# Side-chain replacements in a minibinder for an SseB N-terminal domain protein

The target is an SseB protein N-terminal domain-containing protein from Pseudonocardia.

Target sequence: MTSPASDLDIDQLAAAVREEPTPANFARLWRAVFTLERWYLIPTGSPDDPRPMLGLVEEQSYLLVFTSERHVKGFAVDQGGVREGRGVAVMTISPMALTNLAPNLIEQGVSGVLFDQGQSGFAAPVAGLQSLHDQFSDKPRSSTPHVGPEAAADPAR

Starting binder: MSRRRRRRLREILRIYKFAPKEESDLEVDERGRLRRKDFQLVIVEINGELFFILFFKNRKIKII

Co-folded model of the target and the binder:
């Protein structure tokens, strides 16, 4: 029985999209990513006010996100500043919670989310996170007969 | 390259700010797909919606 996505499965799924960019391979990758219970971020800044690590590619900033502890630890070791065996400080966030932060990320000038940098290294635009979540997440939003994703974001007004 | 495909590509690049800096950064593969030498842009249509993924190849990023 195949379990839900593991870090090896996501690496293979990303490679499949890279080699054969078909709708089926695309869907398998994002479904695996968006059905994870949590994503990992690297805290930066002061311990009292940590913020998630960003990367710059061609003057565009990306939020660095990792699909497993193995991926985030591997990235941290590759940076060369982390003591092996001590552990890596990380933050966790659910895919839904990060997706709900997309408007804030856009306001801060973040262009995309970059998953598993140092291994598969694949990114999506921040503006596209809600559509990916709606299409590939297994978290129920109840049967959505026609309601757009943004309409259900904050009913508490 | 068709006008429809070019218009869709420009719209996507504008929304997501993935435009190449220079034409010399680009290559054309054997199927005529345009890509950056150091990354690949994949655009897929599912149920009438366009989805995007960007792969970075051997790219060092600057941590900020």
């Amino acid at each position: 029985m195949t379990s839900p996505a593991s870090d090896l499965d996501i690496d293979q799924l990303a490679a499949a999209v890279r080699e054969e960019p078909t709708p089926a391979n695309f869907a398998r990758l994002w479904r695996a990513v968006f059905t994870l219970e949590r994503w990992y971020l690297i805290p930066t800044g002061s311990p009292d006010d940590p913020r998630p690590m960003l990367g710059l590619v061609e003057e565009q900033s990306y939020l660095l996100v990792f699909t497993s502890e193995r991926h985030v630890k591997g990235f941290a070791v590759d940076q060369g500043g982390v003591r092996e065996g001590r552990g890596v400080a990380v933050m966790t966030i659910s895919p839904m919670a990060l997706t709900n932060l997309a408007p804030n990320l856009i306001e801060q000038g973040v262009s995309g989310v970059l998953f598993d940098q140092g291994q598969s290294g694949f990114a999506a635009p921040v503006a596209g996170l809600q559509s990916l979540h709606d299409q590939f997440s297994d978290k129920p939003r109840s049967s959505t007969p026609h309601v757009g994703p943004e309409a259900a974001a904050d009913p508490a007004r | 390259m068709s006008r429809r495909r070019r218009r869709r590509l420009r719209e996507i690049l504008r929304i997501y700010k993935f435009a190449p800096k220079e034409e010399s950064d680009l290559e054309v593969d054997e199927r005529g797909r345009l890509r950056r030498k150091d990354f690949q842009l994949v655009i897929v249509e599912i149920n009438g919606e366009l989805f995007f993924i960007l792969f970075f190849k051997n790219r060092k990023i600057k941590i900020i």

Every structure and outcome here comes from computational prediction, and none is a laboratory measurement.

## Trial 1: F56P and I63P

Replacing binder F56 and I63 with prolines is predicted to weaken binding relative to the starting design, the first reference. Neither design docks reliably, so contacts offer no explanation. Proline lacks a backbone NH and may disrupt the binder's third strand, which holds position 56.

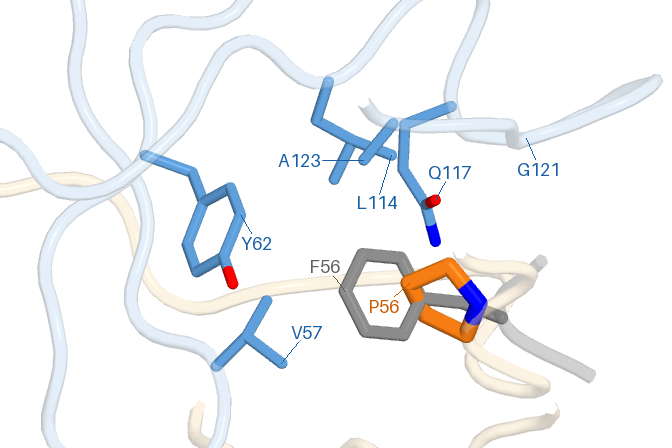
F56P near target V57, L114 and G121, with the old side chain gray, the new one orange and target residues blue. In every panel, a dashed line is a polar contact in that particular model; the description keeps to bonds found in a majority of the models.

## Trial 2: I63V

I63V leaves predicted binding essentially unchanged. This binder loop residue loses a carbon, the placement stays uncertain, and the reference stands.

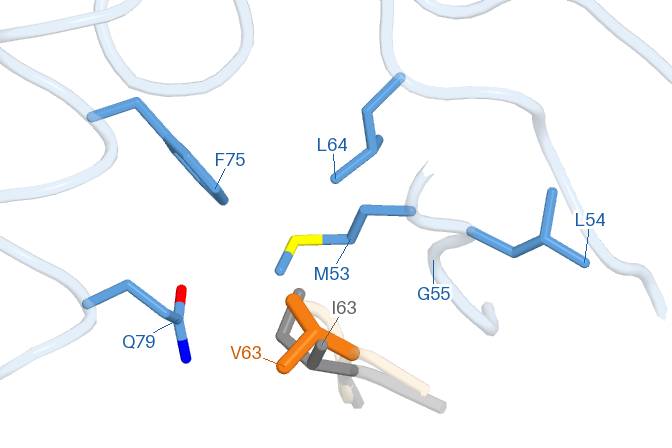
I63V near target M53, L54 and F75.

## Trial 3: Y16A

With Y16A, the complex is predicted to be about as stable as before. Removing this ring from the binder's first helix yields no dependable pose, and the replacement is dropped.

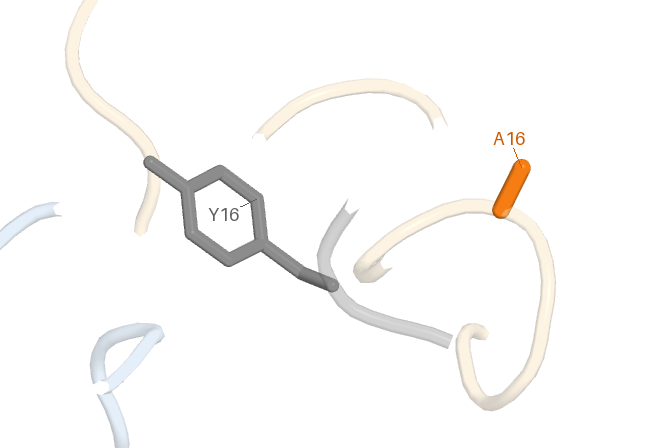
Y16A, with the old binder laid onto the new pose and no target residue close enough to draw.

## Trial 4: V44Q and F56L

Together, V44Q and F56L are predicted to strengthen binding, and the design becomes the reference. A defined pose emerges. On the binder's second strand, Q44 hydrogen-bonds to the backbone of target P21 and lies against P23 and F26. On the third, L56 meets target V57 and L114 and pairs its backbone with G121. Glutamine offers a polar group that valine lacks, and leucine may fit more easily than a ring, but their contributions cannot be separated.

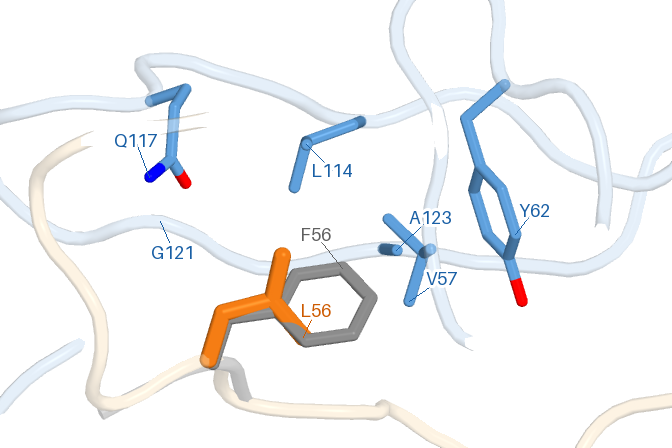
F56L among target V57, L114 and G121.

## Trial 5: Y16I and Q44Y

Y16I with Q44Y is predicted to destabilize the complex greatly. In the reference, binder Y16 rests on target P125 and A127, while binder Q44 bonds to the P21 backbone. Losing either the ring or the amide could explain why the pose becomes unreliable.

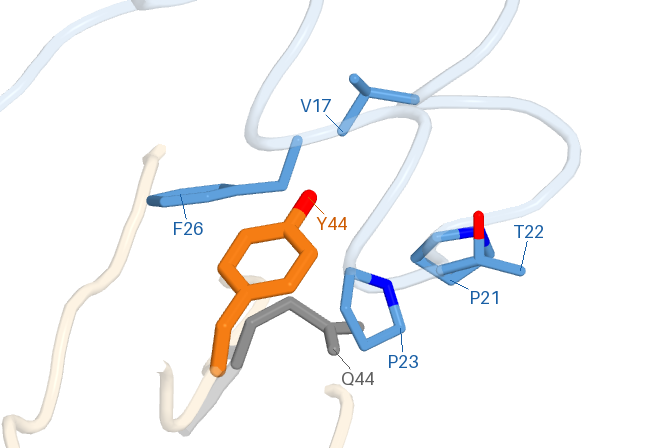
Q44Y beside target P21, P23 and F26.

## Trial 6: Y16N, F18L and K60R

Weaker binding is predicted for Y16N, F18L and K60R combined. Previously, the binder's two rings covered the target around P125, with F18 also reaching Y62 and A124, and binder K60 bonded to the backbone of target D78. The variant has no clear placement, perhaps because it offers less hydrophobic surface.

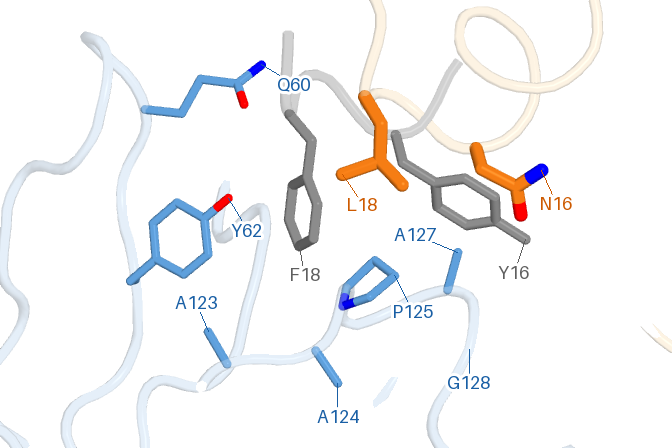
F18L and Y16N near target Y62, A124 and P125.

## Trial 7: V42I and R59K

V42I and R59K make little difference to predicted binding and are not kept. Binder I42 touches target V17 and P21 just as valine does. Binder K59 only grazes target Q117 and G118, lacking the backbone hydrogen bond from R59 to Q117, and binder Q44 slips off target P23.

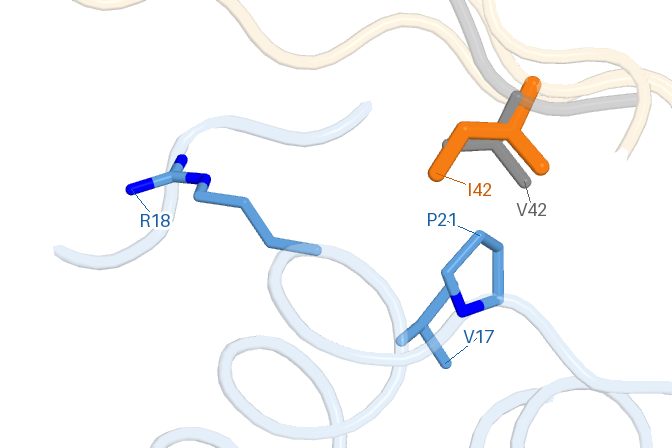
V42I beside target V17, R18 and P21.

## Trial 8: I46L

I46L is predicted to weaken binding. Binder I46 lies against target F26 from the second strand, whereas leucine leaves the docking uncertain. The two are equal in size, so isoleucine's branching near the backbone, which suits strands, may matter.

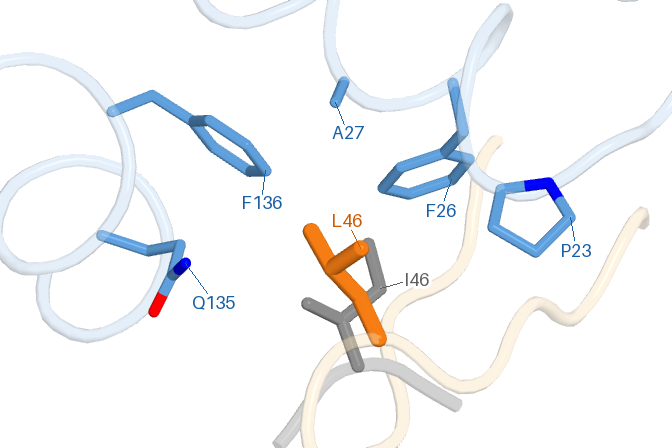
I46L near target F26, Q135 and F136.

## Trial 9: I61V and I63K

The pair I61V and I63K is predicted to weaken binding sharply. In the binder's tail, I61 had contacted target G55, L56, F75 and Q117, and I63 had contacted M53. Shrinking one side chain and charging the other plausibly spoils this largely nonpolar fit, and no reliable pose remains.

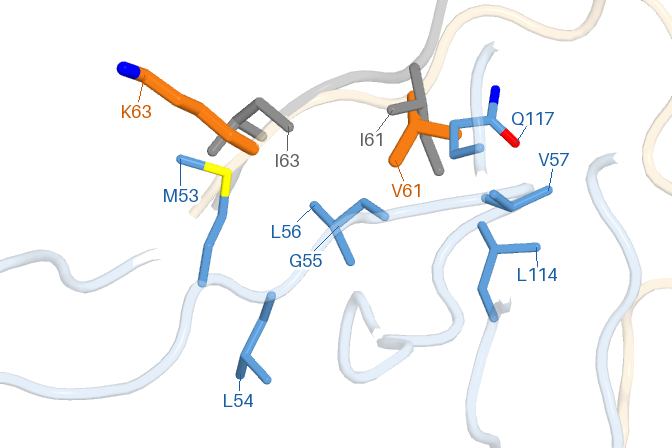
I61V and I63K near target M53, G55, L56 and Q117.

## Trial 10: F52Y

F52Y is predicted to destabilize the complex. Either ring on the binder's third strand touches target P125, and the added hydroxyl gains no hydrogen bond to the target. Binder I61 picks up target V57 while binder I64 loses G55, shifts that do not clearly explain the result.

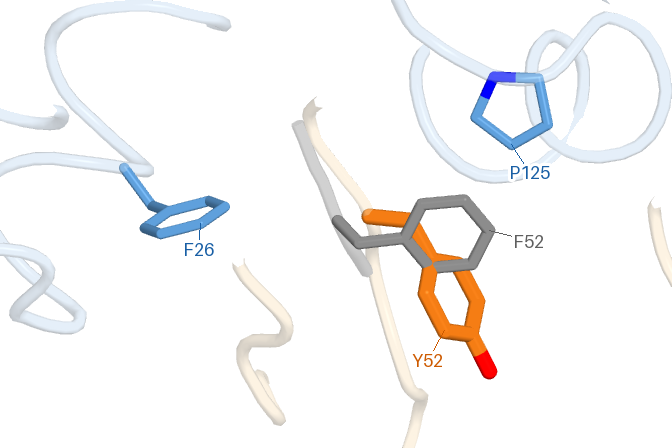
F52Y with target F26 and P125.

## Trial 11: Y16L

For Y16L, the prediction is much weaker binding. The binder's tyrosine contacts with target P125 and A127 give way to an uncertain pose, suggesting that this reference depends on the ring.

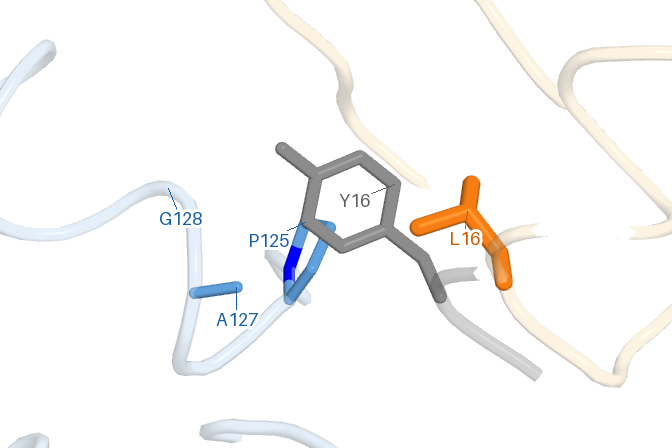
Y16L near target P125, A127 and G128.

## Trial 12: E49D and L54E

E49D plus L54E is predicted to destabilize the complex severely, and the docking loses definition. Both sit on the binder's third strand, where E49 only brushed target S131 and L54 paired its backbone with target A123. Burying a charge beside that pairing could be costly, though L54E is not tested alone.

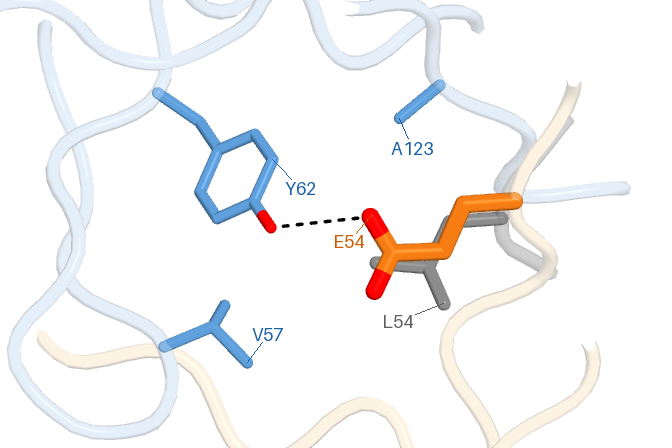
L54E near target V57, Y62 and A123.

## Trial 13: K17G and I53L

K17G and I53L are predicted to stabilize the complex, giving a new reference. Binder L53 keeps isoleucine's contacts with target F26, W30 and F122 and also reaches V17. Binder G17 gives up lysine's packing and backbone hydrogen bond with target Q60, but neighboring Y16 gains hydrogen bonds with target Y62 and A123. Better filling of the hydrophobic patch, a more flexible loop, or both may be responsible.

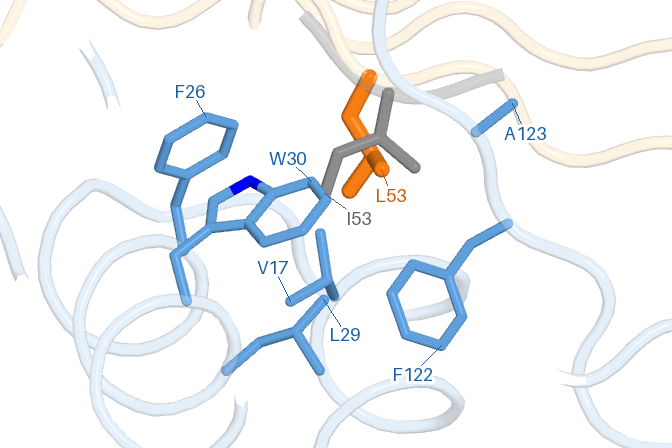
I53L among target V17, F26, W30 and F122.

## Trial 14: Y16I and I64F

Predicted binding weakens substantially with Y16I and I64F. Binder I16 retains the backbone bond to target Y62 and the contact with P125, but loses tyrosine's packing against Y62, A123 and A124 and its bond to A123. Binder F64 meets target L54 and L56 as isoleucine did, while binder L53 loses target V17. The larger contact change is at position 16, although either replacement could contribute.

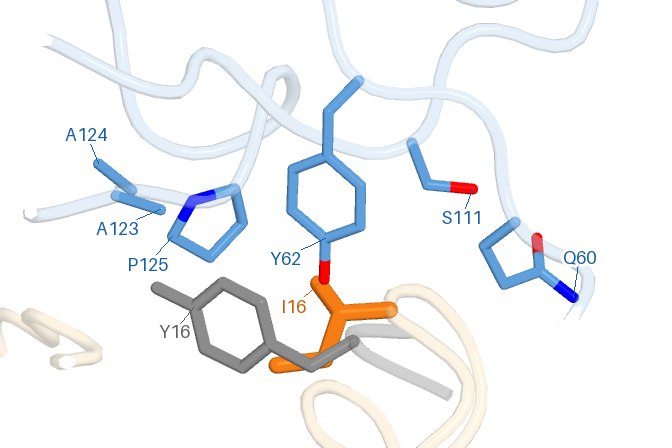
Y16I near target Y62, A123 and P125.

## Trial 15: Y16L

Y16L, now made alongside G17 and L53, is predicted to strengthen binding greatly and enters the reference. Leucine gives up tyrosine's contacts with target A123 and A124 but keeps the backbone bond to Y62 and still nestles against Y62 and P125. Binder V42, F52 and L54 gain target F26, P125 and Y62 respectively, while binder Q44 loses target T22 and binder L56 loses its G121 bond.

The same replacement fared badly in trial 11, so its value depends on K17G, I53L or both. Position 16 now lies against target Y62, where leucine may let its neighbors settle closer.

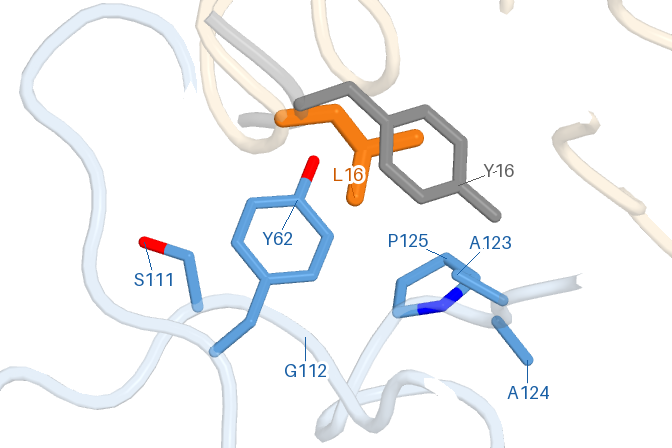
Y16L beside target Y62 and P125.

## Trial 16: F51I and I61A

Combining F51I and I61A is predicted to weaken binding. Binder I51 keeps target F26, S131 and L132 but loses the ring's contact with Q135. Binder A61 trades packing against target L64, L114 and Q117 for a G55 contact and a backbone bond to Q117. Despite scattered gains elsewhere, the smaller side chains probably leave space unfilled.

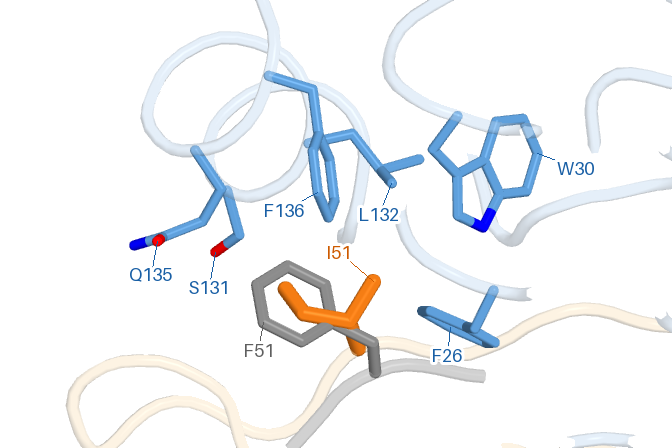
F51I near target F26, L132 and Q135.

## Trial 17: F52Y, N58S and R59K

F52Y, N58S and R59K together are predicted to stabilize the complex, and all are carried forward. Binder S58 makes a backbone hydrogen bond to target Q117, where asparagine had no steady contact. Binder K59 preserves arginine's bonds to target Q117 and Q119 and adds contact with G118, and binder L56 regains its G121 bond. Binder Y52 only skims target P125, which phenylalanine rested against. A better-seated loop is a plausible cause, but no single replacement is isolated.

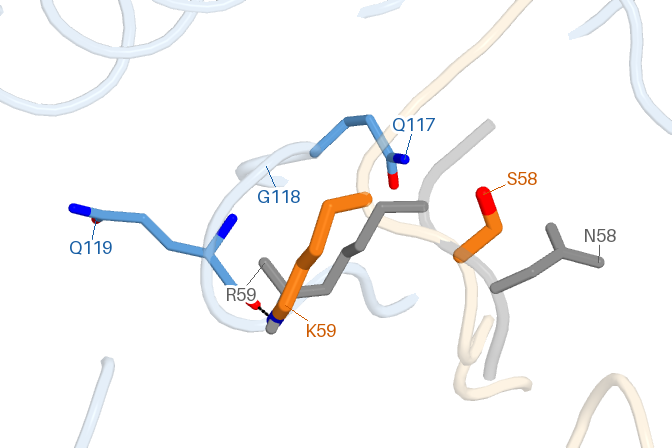
R59K and N58S beside target Q117, G118 and Q119.

## Trial 18: F18M and F51V

F18M with F51V is predicted to weaken binding drastically. Binder F18 had lain against target V57 and E58, and binder F51 against F26, S131, L132 and Q135. Without these rings the pose is unresolved. The result fits a need for bulk at position 51, though F18M may share responsibility.

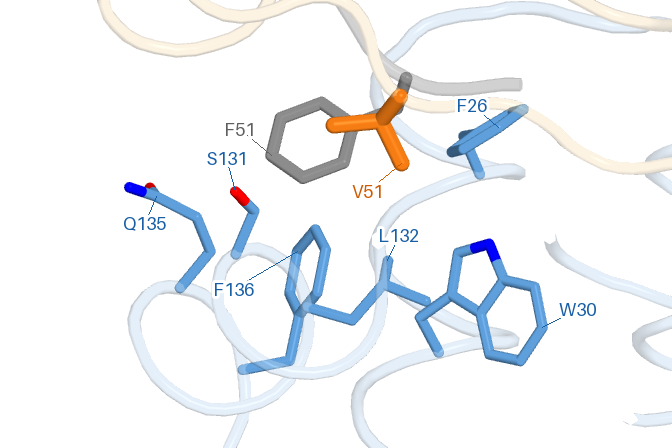
F51V near target F26, S131, L132 and Q135.

## What the predictions favor

The best design comes from trial 17. It carries Y16L, K17G, V44Q, F52Y, I53L, F56L, N58S and R59K, and is predicted to bind far more strongly than the start, with a confidently modelled interface.

Final binder: MSRRRRRRLREILRILGFAPKEESDLEVDERGRLRRKDFQLVIQEINGELFYLLFLKSKKIKII

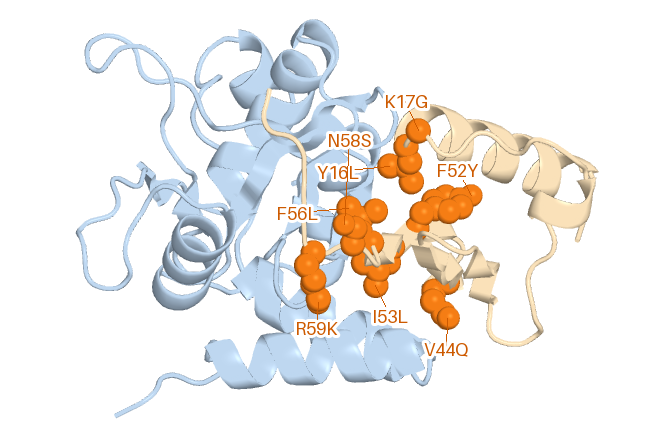
The final complex, with the target pale blue, the binder pale orange and side chains that differ from the start as orange spheres.

The predictions favor a hydrophobic third strand whose backbone pairs with the target, binder L54 with A123 and binder L56 with G121. Along it, an aromatic F51 covers target F26 and L132, L53 meets V17, F26, W30 and F122, and F55 meets A14, V17 and F122. On the binder's second strand, the preferred residues are a glutamine at 44, bonding to the target P21 backbone, and an isoleucine at 46, against target F26.

Binder position 16 favors leucine against target Y62 and P125, but only with G17 and L53 in place among the designs tried. Binder S58 and K59 hold target Q117 through backbone bonds. The tail adds nonpolar contacts from I61 and I63, and backbone pairing of binder K62 and I64 with target L56 and L54.

The changes to avoid are leucine at binder position 46 and, on the less certain evidence of combined replacements, smaller side chains at 18, 51 or 61, charge at 54 or 63, tyrosine at 44 and proline at 56 or 63.